Scientist: The target is a MaoC domain-containing dehydratase from Salinisphaera, possibly just one domain of the protein. Its sequence is: MIAFDDLMPGQVVVLGPTGASRDEVLAFARAYDPQPFHLSDEAASQTYFGRLSASGWHTGALMLDLLINNPDWPLACRGCHEIRDLRWRAPVYPDDRLSARVTVIDCDVPEAQGAGRVTLDLLLSNQDDATVAQMTAVLAVARRI

The starting design is a minibinder with this sequence: MTKEEKRVEEFEELFDRLNELFEEHGLDPYEEVEDYFELYYSLSFAQVYPDVDVDEEVEELEEIVDELEEKYN

In silico complex, binder last:
Amino acid sequence: MIAFDDLMPGQVVVLGPTGASRDEVLAFARAYDPQPFHLSDEAASQTYFGRLSASGWHTGALMLDLLINNPDWPLACRGCHEIRDLRWRAPVYPDDRLSARVTVIDCDVPEAQGAGRVTLDLLLSNQDDATVAQMTAVLAVARRI
Amino acid sequence: MTKEEKRVEEFEELFDRLNELFEEHGLDPYEEVEDYFELYYSLSFAQVYPDVDVDEEVEELEEIVDELEEKYN
């Protein structure tokens, strides 16, 4: 477990790979973002996406999953206060291999109690080293005692 | 052709020209145009949904293309 007290500004970690299968892209889009270019290759071929692409919100979910559900960096996360400056920079396609560069920007202790606030920058890149998305996350991370 | 369809066609032409300029001059789209993927998405949206108003995107893109043409050509 990585507690608030284990973190300091300037730390960098690389997390991944992650991605979504075609079936996962379709399931997410059907439920949450049913735009034509997220639902079929035929519709996507009419657009600059060219072929079936993942919802940007699916990419956002993958970024959060890397932070809070990664056994290689078991952050003691109690919650997410804020996402800032979420930007999508390039399409994400089924079976892309995505990795996040995570930088600890700030560590701050709120007024009350058992968690500190950690500000993280995430830069998500694909197998071709192209940036596909970025965001800043403000998390509540448990303190050691 | 509707007014909206004609504006989408103009958007396509300008966006194609923008990408040609990047290729011709070895430019990084994201260094040259802060909103590159937003324009990419907006155009893709307008290609699959009817009656999308893209006037602001076309006007923005006209200025960007003119500026890059002047700078590099």

Where does it sit?

Colleague: Mainly against the target's stretches from Gln35 to Phe37, Thr47 to Phe49 and Arg87 to Pro91, which are largely loops. The binder meets them with its first two helices and neighbouring loops. Every structure and binding outcome here is a computer prediction, with nothing measured.

Scientist: Does aspartate in place of Glu38, in the binder's second helix, improve binding?

Colleague: No, predicted binding stays about the same. Glutamate forms a salt bridge with the target's Arg87, and the shorter aspartate still reaches it. The starting design remains the current lead.

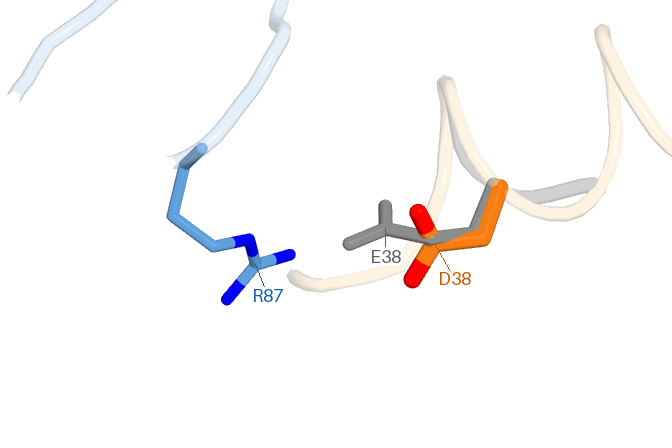
Aspartate in place of Glu38 beside Arg87, with the old side chain gray, the new one orange and target residues blue. Each close-up shows one of several predicted models, with close polar atoms joined by dashes; only those that persist from model to model count as bonds in the text.

Scientist: What's your verdict on lysine in place of Glu38?

Colleague: Neutral; predicted binding is flat, so the swap isn't kept. The positive lysine loses the bridge to the target's Arg87 and finds no lasting partner. That bridge seems to contribute little.

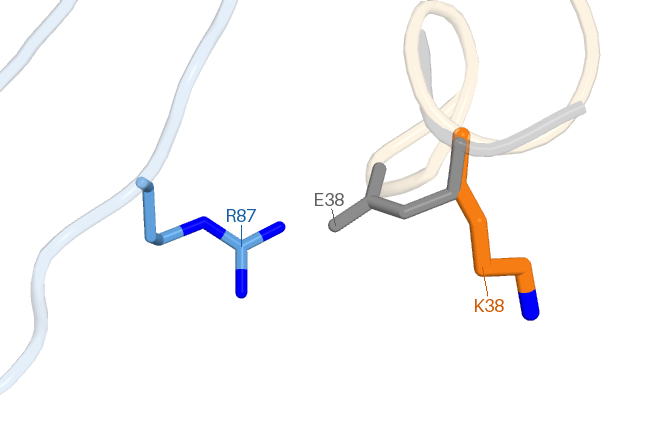
Lysine in place of Glu38, with the target's Arg87.

Scientist: Can a candidate with glutamine in place of Tyr40, also in the second helix, out-bind the current lead?

Colleague: No, it's predicted to tie, and the lead stands. Glutamine keeps the hydrogen bond to the backbone of the target's Tyr48 and still lies against Tyr48 and Phe49. It gives up the target's Pro91, but the binder's Tyr30 moves there from Arg89, perhaps compensating.

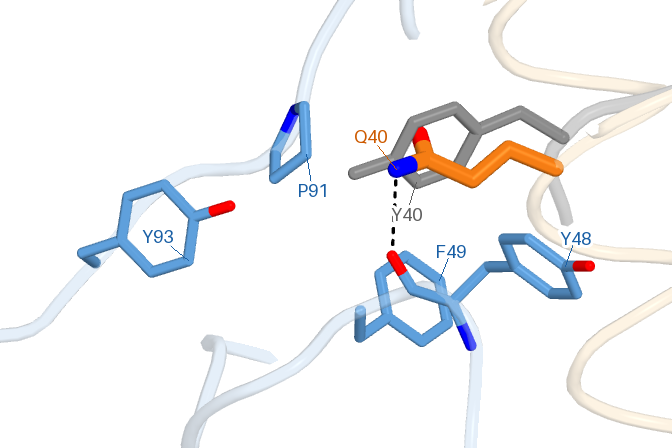
Glutamine in place of Tyr40, with the target's Tyr48, Phe49, Pro91 and Tyr93.

Scientist: Is methionine in place of Phe15, with glutamate in place of Asp28, harmful or helpful?

Colleague: Helpful, the predictions say, and this becomes the current lead. In the first helix, Met15 touches the target's Tyr48 as phenylalanine does, and adds a hydrogen bond through its backbone. The binder's Glu12, Asp16 and Asn19 also gain contacts with Tyr48, though some others fade. Loop position 28 has no steady partner either way. Flexible methionine may let Tyr48 settle against the helix, but neither swap can be credited alone.

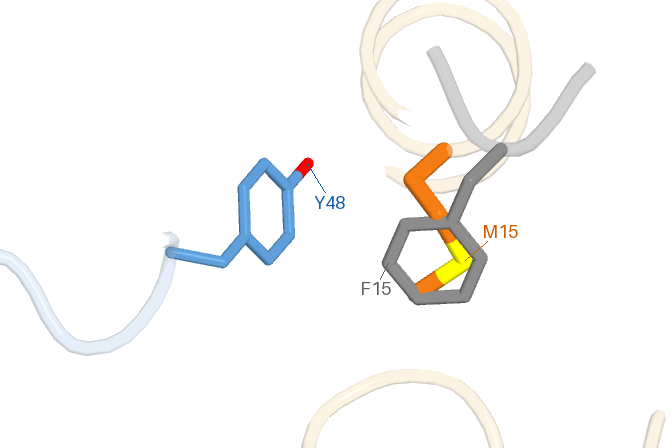
Methionine in place of Phe15, with the target's Tyr48.

Scientist: How would you label asparagine in place of Asp35: beneficial, detrimental or neutral?

Colleague: Detrimental, with a large predicted loss. In the current lead, this loop aspartate forms a salt bridge with the target's Arg87. Asparagine is similar in size but uncharged, and the candidate has no reliable placement on the target. I infer that the charge matters much more here than at position 38.

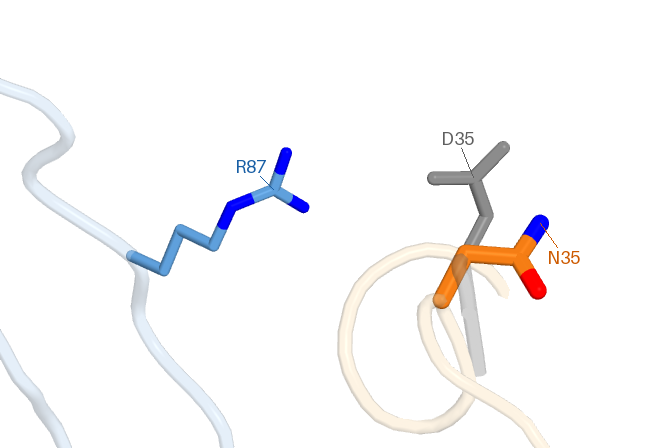
Asparagine in place of Asp35, with the target's Arg87.

Scientist: Does valine in place of Asp16, with tyrosine in place of Phe45, improve binding?

Colleague: No, it's predicted to bind far worse. Asp16, in the first helix, hydrogen-bonds to the target's Tyr48 through both side chain and backbone, whereas nonpolar valine only grazes it. Either ring at position 45, in the second helix, just brushes the target's Gln35 and Phe37. The lost bonds are the likelier cause, though the swaps aren't separated.

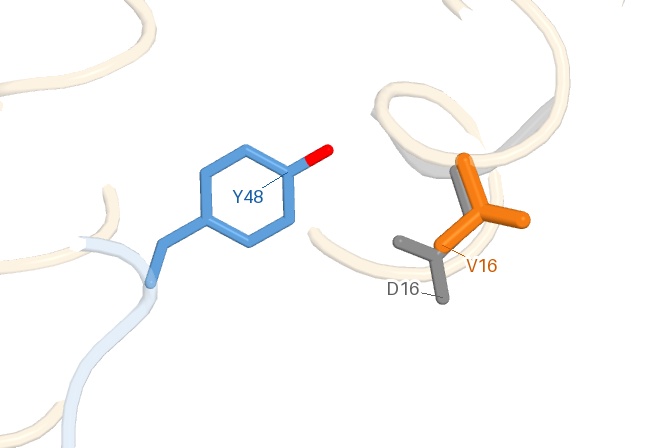
Valine in place of Asp16, with the target's Tyr48.

Scientist: What's your verdict on glutamine in place of the binder's Phe37?

Colleague: Unfavourable; predicted binding falls sharply. From the second helix, that ring nestles against the target's Phe49 and the run from Trp88 to Pro91. Glutamine keeps the run but loses Phe49, and the binder's Glu34 loses its salt bridge to the target's Arg89. A polar amide probably suits this largely hydrophobic patch poorly.

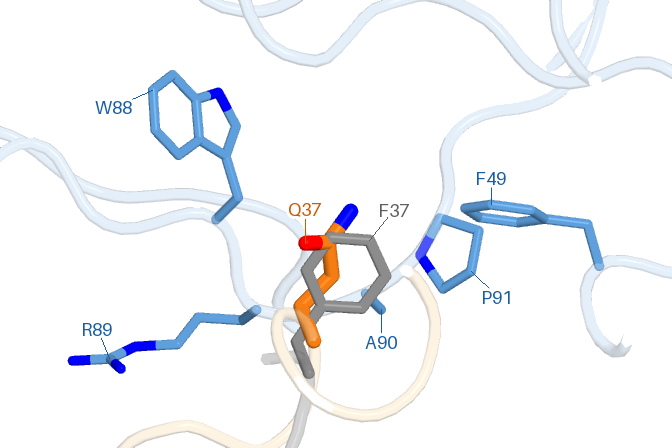
Glutamine in place of the binder's Phe37, with the target's Phe49 and Trp88 through Pro91.

Scientist: Can glutamate in place of Tyr30, with leucine in place of Val48, out-bind the current lead?

Colleague: No, it's predicted to fall short. Tyr30, in the loop between the helices, rests against the target's Arg89 and Thr131 and hydrogen-bonds to Thr131. Glutamate keeps only the Arg89 contact. In the second helix, leucine retains valine's contacts with the target's Pro36 and Phe37 and adds Thr47. The binder's Glu34 also loses bonds to the target's Arg87 and Arg89. Either swap could be responsible.

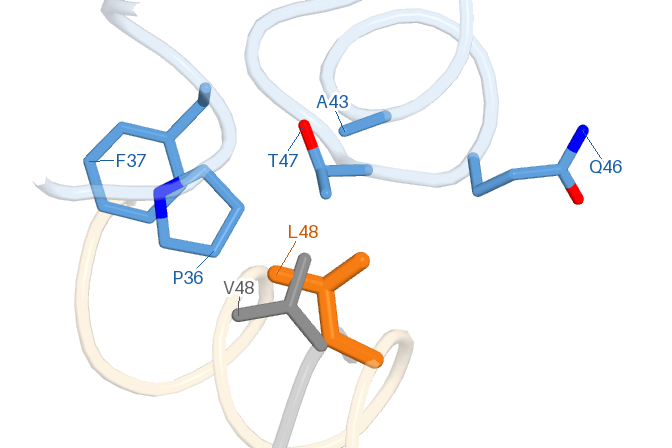
Leucine in place of Val48, with the target's Pro36, Phe37, Ala43, Gln46 and Thr47.

Scientist: Is asparagine in place of Tyr40, with isoleucine in place of Leu43, harmful or helpful?

Colleague: Harmful, and heavily so in the prediction. Asn40 still touches the target's Tyr48 but loses the hydrogen bond to its backbone, along with Phe49 and Pro91. It may be too short to reach as glutamine does. Ile43, a turn further along, meets Tyr48 as leucine does, but its different branching could also contribute.

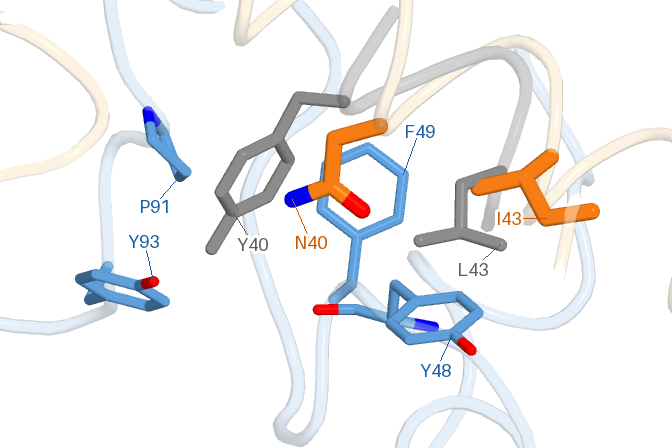
Asparagine in place of Tyr40 and isoleucine in place of Leu43, with the target's Tyr48, Phe49, Pro91 and Tyr93.

Scientist: Which label fits glycine in place of the binder's Phe37, with tryptophan in place of Phe45?

Colleague: Detrimental, by a wide predicted margin. Without a side chain, position 37 scarcely meets the target's Trp88 and Arg89 and leaves the rest of the patch. The binder's Glu34 and Asp35 also lose salt bridges, while Trp45 stays at the fringe. The missing ring is a plausible cause, and glycine tends to destabilize helices, but tryptophan can't be cleared.

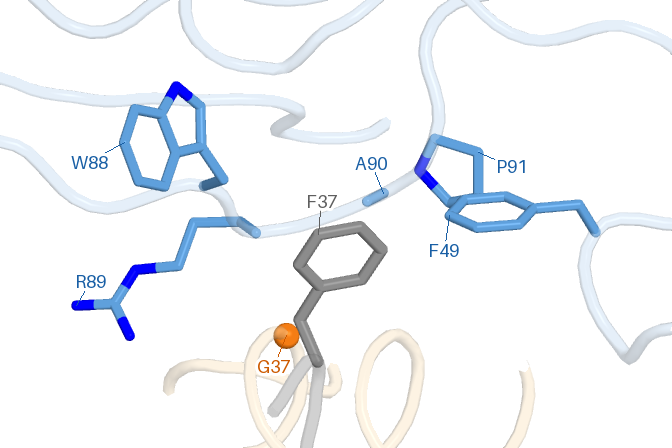
Glycine in place of the binder's Phe37, with the target's Phe49 and Trp88 through Pro91.

Scientist: Does valine in place of Met15, with asparagine in place of Val48, improve binding?

Colleague: No, predicted binding is much worse, and no dependable arrangement of the complex emerges. In the current lead, Met15 lies against the target's Tyr48, and Val48 against the target's Pro36 and Phe37. Shortening one side chain and making the other polar could weaken both spots, in unknown proportions.

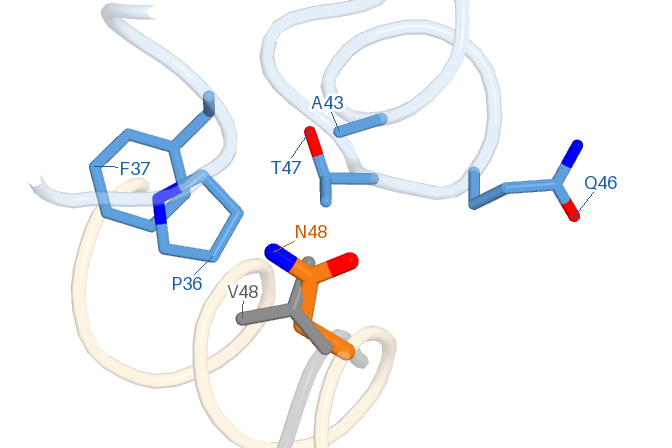
Asparagine in place of Val48, with the target's Pro36, Phe37, Ala43, Gln46 and Thr47.

Scientist: What's your verdict on serine in place of Leu43?

Colleague: Unfavourable; predicted binding drops steeply. Leucine gives the target's Tyr48 a hydrophobic surface to lean on, which small, polar serine presumably can't supply. The candidate's position on the target is too uncertain to describe new contacts.

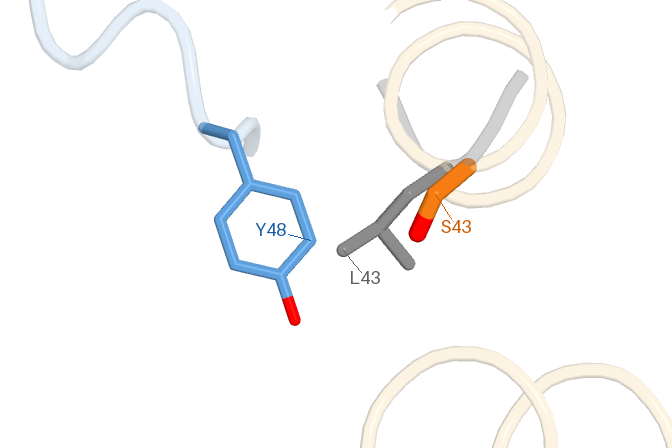
Serine in place of Leu43, with the target's Tyr48.

Scientist: Can arginine in place of Glu34, with methionine in place of Tyr49, out-bind the current lead?

Colleague: No, it's predicted to fall far short, with no trustworthy docking position. Both residues are in binder loops. Glu34 forms salt bridges with the target's Arg87 and Arg89, so arginine would put like charges together. Methionine lacks the hydroxyl of Tyr49, which hydrogen-bonds to the target's Gln35. Repulsion is an appealing explanation, but both swaps may matter.

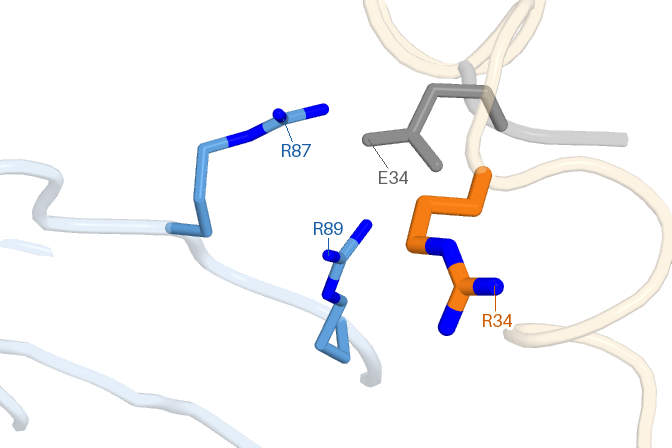
Arginine in place of Glu34, with the target's Arg87 and Arg89 and the variant laid onto the earlier design's pose.

Scientist: Is phenylalanine in place of Tyr40 harmful or helpful?

Colleague: Helpful, as modelled, and it becomes the current lead. The ring keeps its contacts with the target's Tyr48, Phe49 and Pro91, while the hydrogen bond to Tyr48's backbone goes with the hydroxyl. That bond is evidently dispensable. Perhaps it doesn't repay the cost of taking a polar group out of water, which would also fit glutamine's tie with tyrosine.

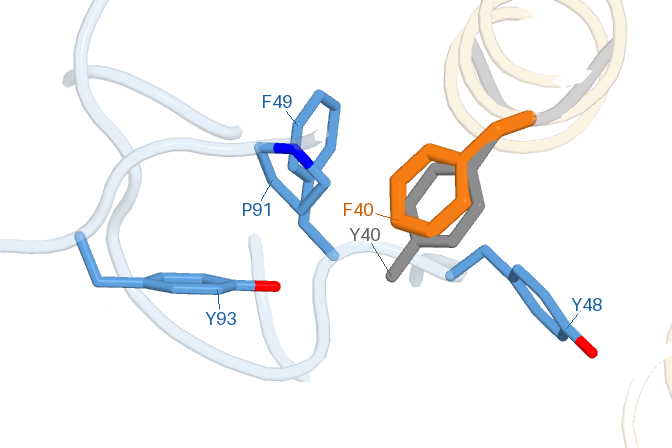
Phenylalanine in place of Tyr40, with the target's Tyr48, Phe49, Pro91 and Tyr93.

Scientist: Is phenylalanine in place of Leu43 beneficial, detrimental or neutral?

Colleague: Detrimental, with a large predicted drop. The ring still touches the target's Tyr48, although the binder's Glu12 no longer does. Those contacts hardly explain so big a loss. Taken with serine, it suggests this position needs leucine's size and shape as well as its hydrophobicity.

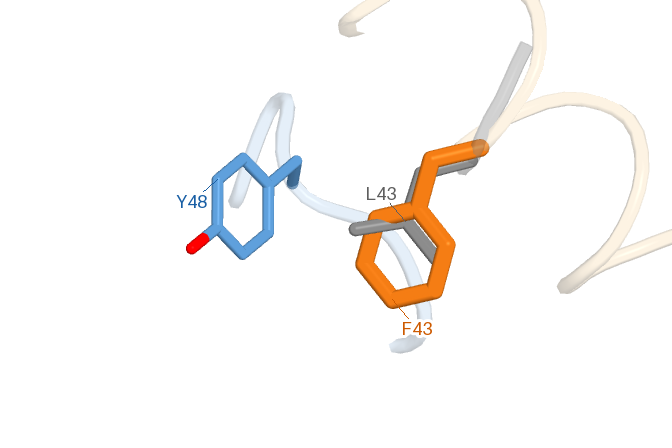
Phenylalanine in place of Leu43, with the target's Tyr48.

Scientist: Does methionine in place of the binder's Phe37 improve binding?

Colleague: No, it's predicted to bind worse. Like glutamine, methionine covers the target's Trp88 through Pro91 but misses Phe49. The binder's Val48 and Tyr49 also lose contacts with the target's Phe37 and Gln35, respectively. Methionine's nonpolar chain may soften the loss, but spanning the patch seems to take the ring.

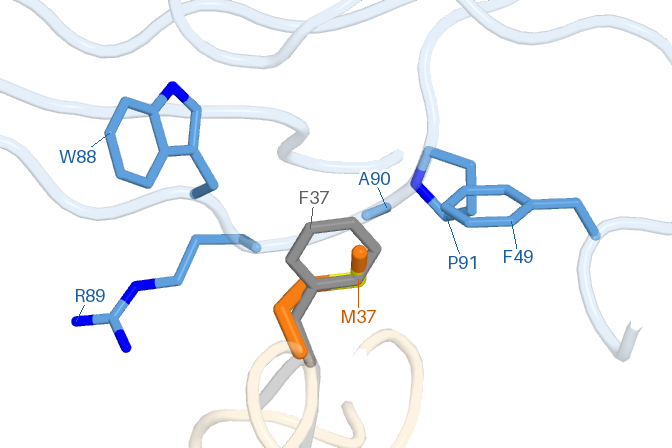
Methionine in place of the binder's Phe37, with the target's Phe49 and Trp88 through Pro91.

Scientist: What's your verdict on tryptophan in place of Tyr30?

Colleague: Unfavourable; predicted binding goes down. Tryptophan still rests against the target's Arg89 and Thr131 but makes no hydrogen bond to Thr131. Glutamate lacks that bond too, so tyrosine's hydroxyl may be useful here, although hydrogen bonds elsewhere also shift.

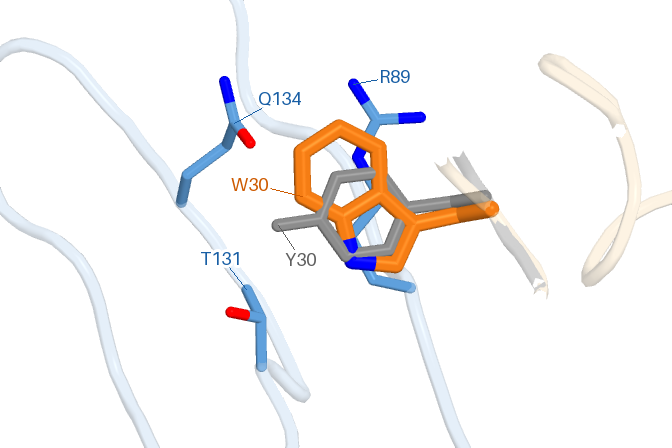
Tryptophan in place of Tyr30, with the target's Arg89, Thr131 and Gln134.

Scientist: Can aspartate in place of Asn19 out-bind the current lead?

Colleague: Yes, it's predicted to, and it takes over as the current lead. From the first helix, aspartate keeps asparagine's hydrogen bond to the target's Tyr48 and also nestles against that residue. A charged carboxylate may be a stronger acceptor for the tyrosine hydroxyl than a neutral amide is.

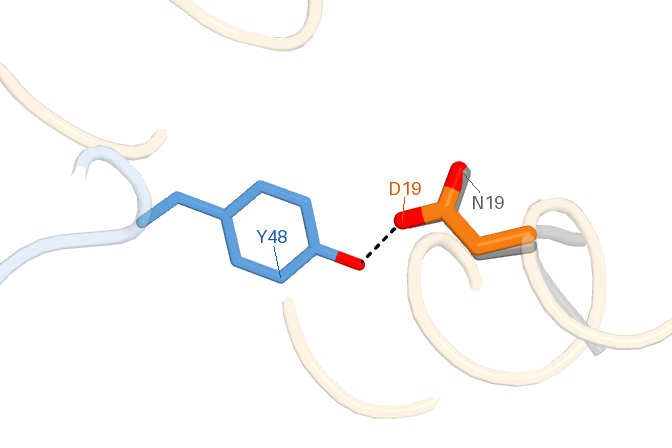
Aspartate in place of Asn19, with the target's Tyr48.

Scientist: Is phenylalanine in place of Glu34, with tyrosine in place of Phe40, harmful or helpful?

Colleague: Harmful, with far weaker predicted binding. Phe34 touches the target's Arg87 and keeps the backbone hydrogen bond to Arg89, but can form no salt bridges. Tyr40 regains its bond to the backbone of the target's Tyr48, yet reverses an earlier gain. Both swaps probably contribute.

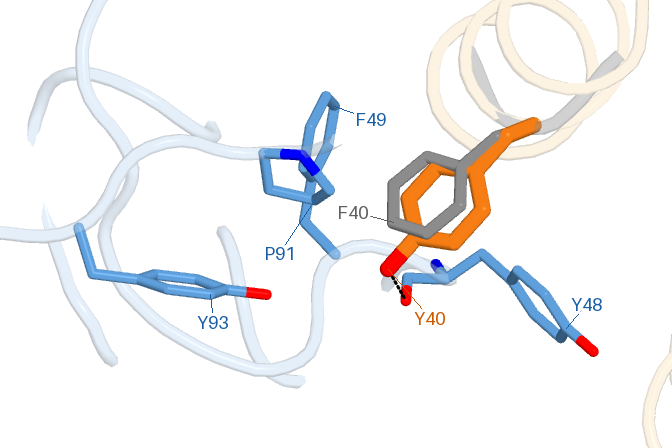
Tyrosine in place of Phe40, with the target's Tyr48, Phe49, Pro91 and Tyr93.

Scientist: Which design comes out best overall?

Colleague: The one carrying Met15, Asp19, Glu28 and Phe40. It's predicted to bind far better than the start, with a confidently modelled interface. Its sequence is: MTKEEKRVEEFEELMDRLDELFEEHGLEPYEEVEDYFELFYSLSFAQVYPDVDVDEEVEELEEIVDELEEKYN

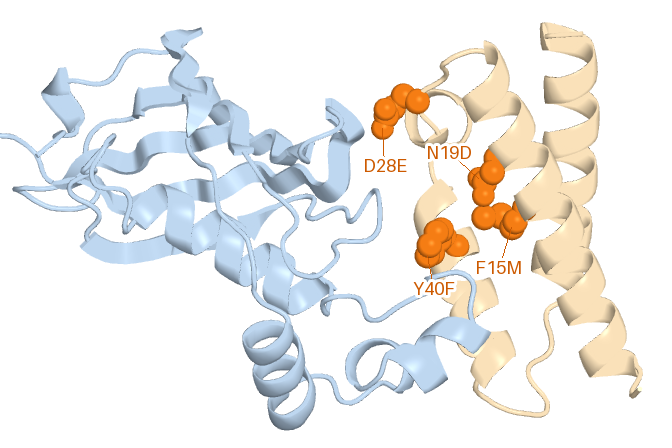
The whole final complex, with the target pale blue, the binder pale orange and side chains that differ from the start as orange spheres.

Scientist: So what does this target want from a binder?

Colleague: The predictions favor surrounding the target's Tyr48 with the binder's Met15, Phe40 and Leu43 for nonpolar contact, and Asp16 and Asp19 for hydrogen bonds. They favor phenylalanine at binder position 37, linking the target's Phe49 to Trp88 through Pro91. Facing the target's Arg87 and Arg89, they favor acidic side chains at binder positions 34 and 35, while position 38 tolerates either charge. At the edges, they favor keeping Tyr30 by the target's Thr131 and Val48 by its Pro36 and Phe37. The evidence for positions 15, 16, 34 and 48 comes only from paired swaps.

By the same predictions, avoid removing the charge at 34 or 35, giving up the ring at 37, enlarging Tyr30, or making Leu43 either small and polar or bulky and aromatic.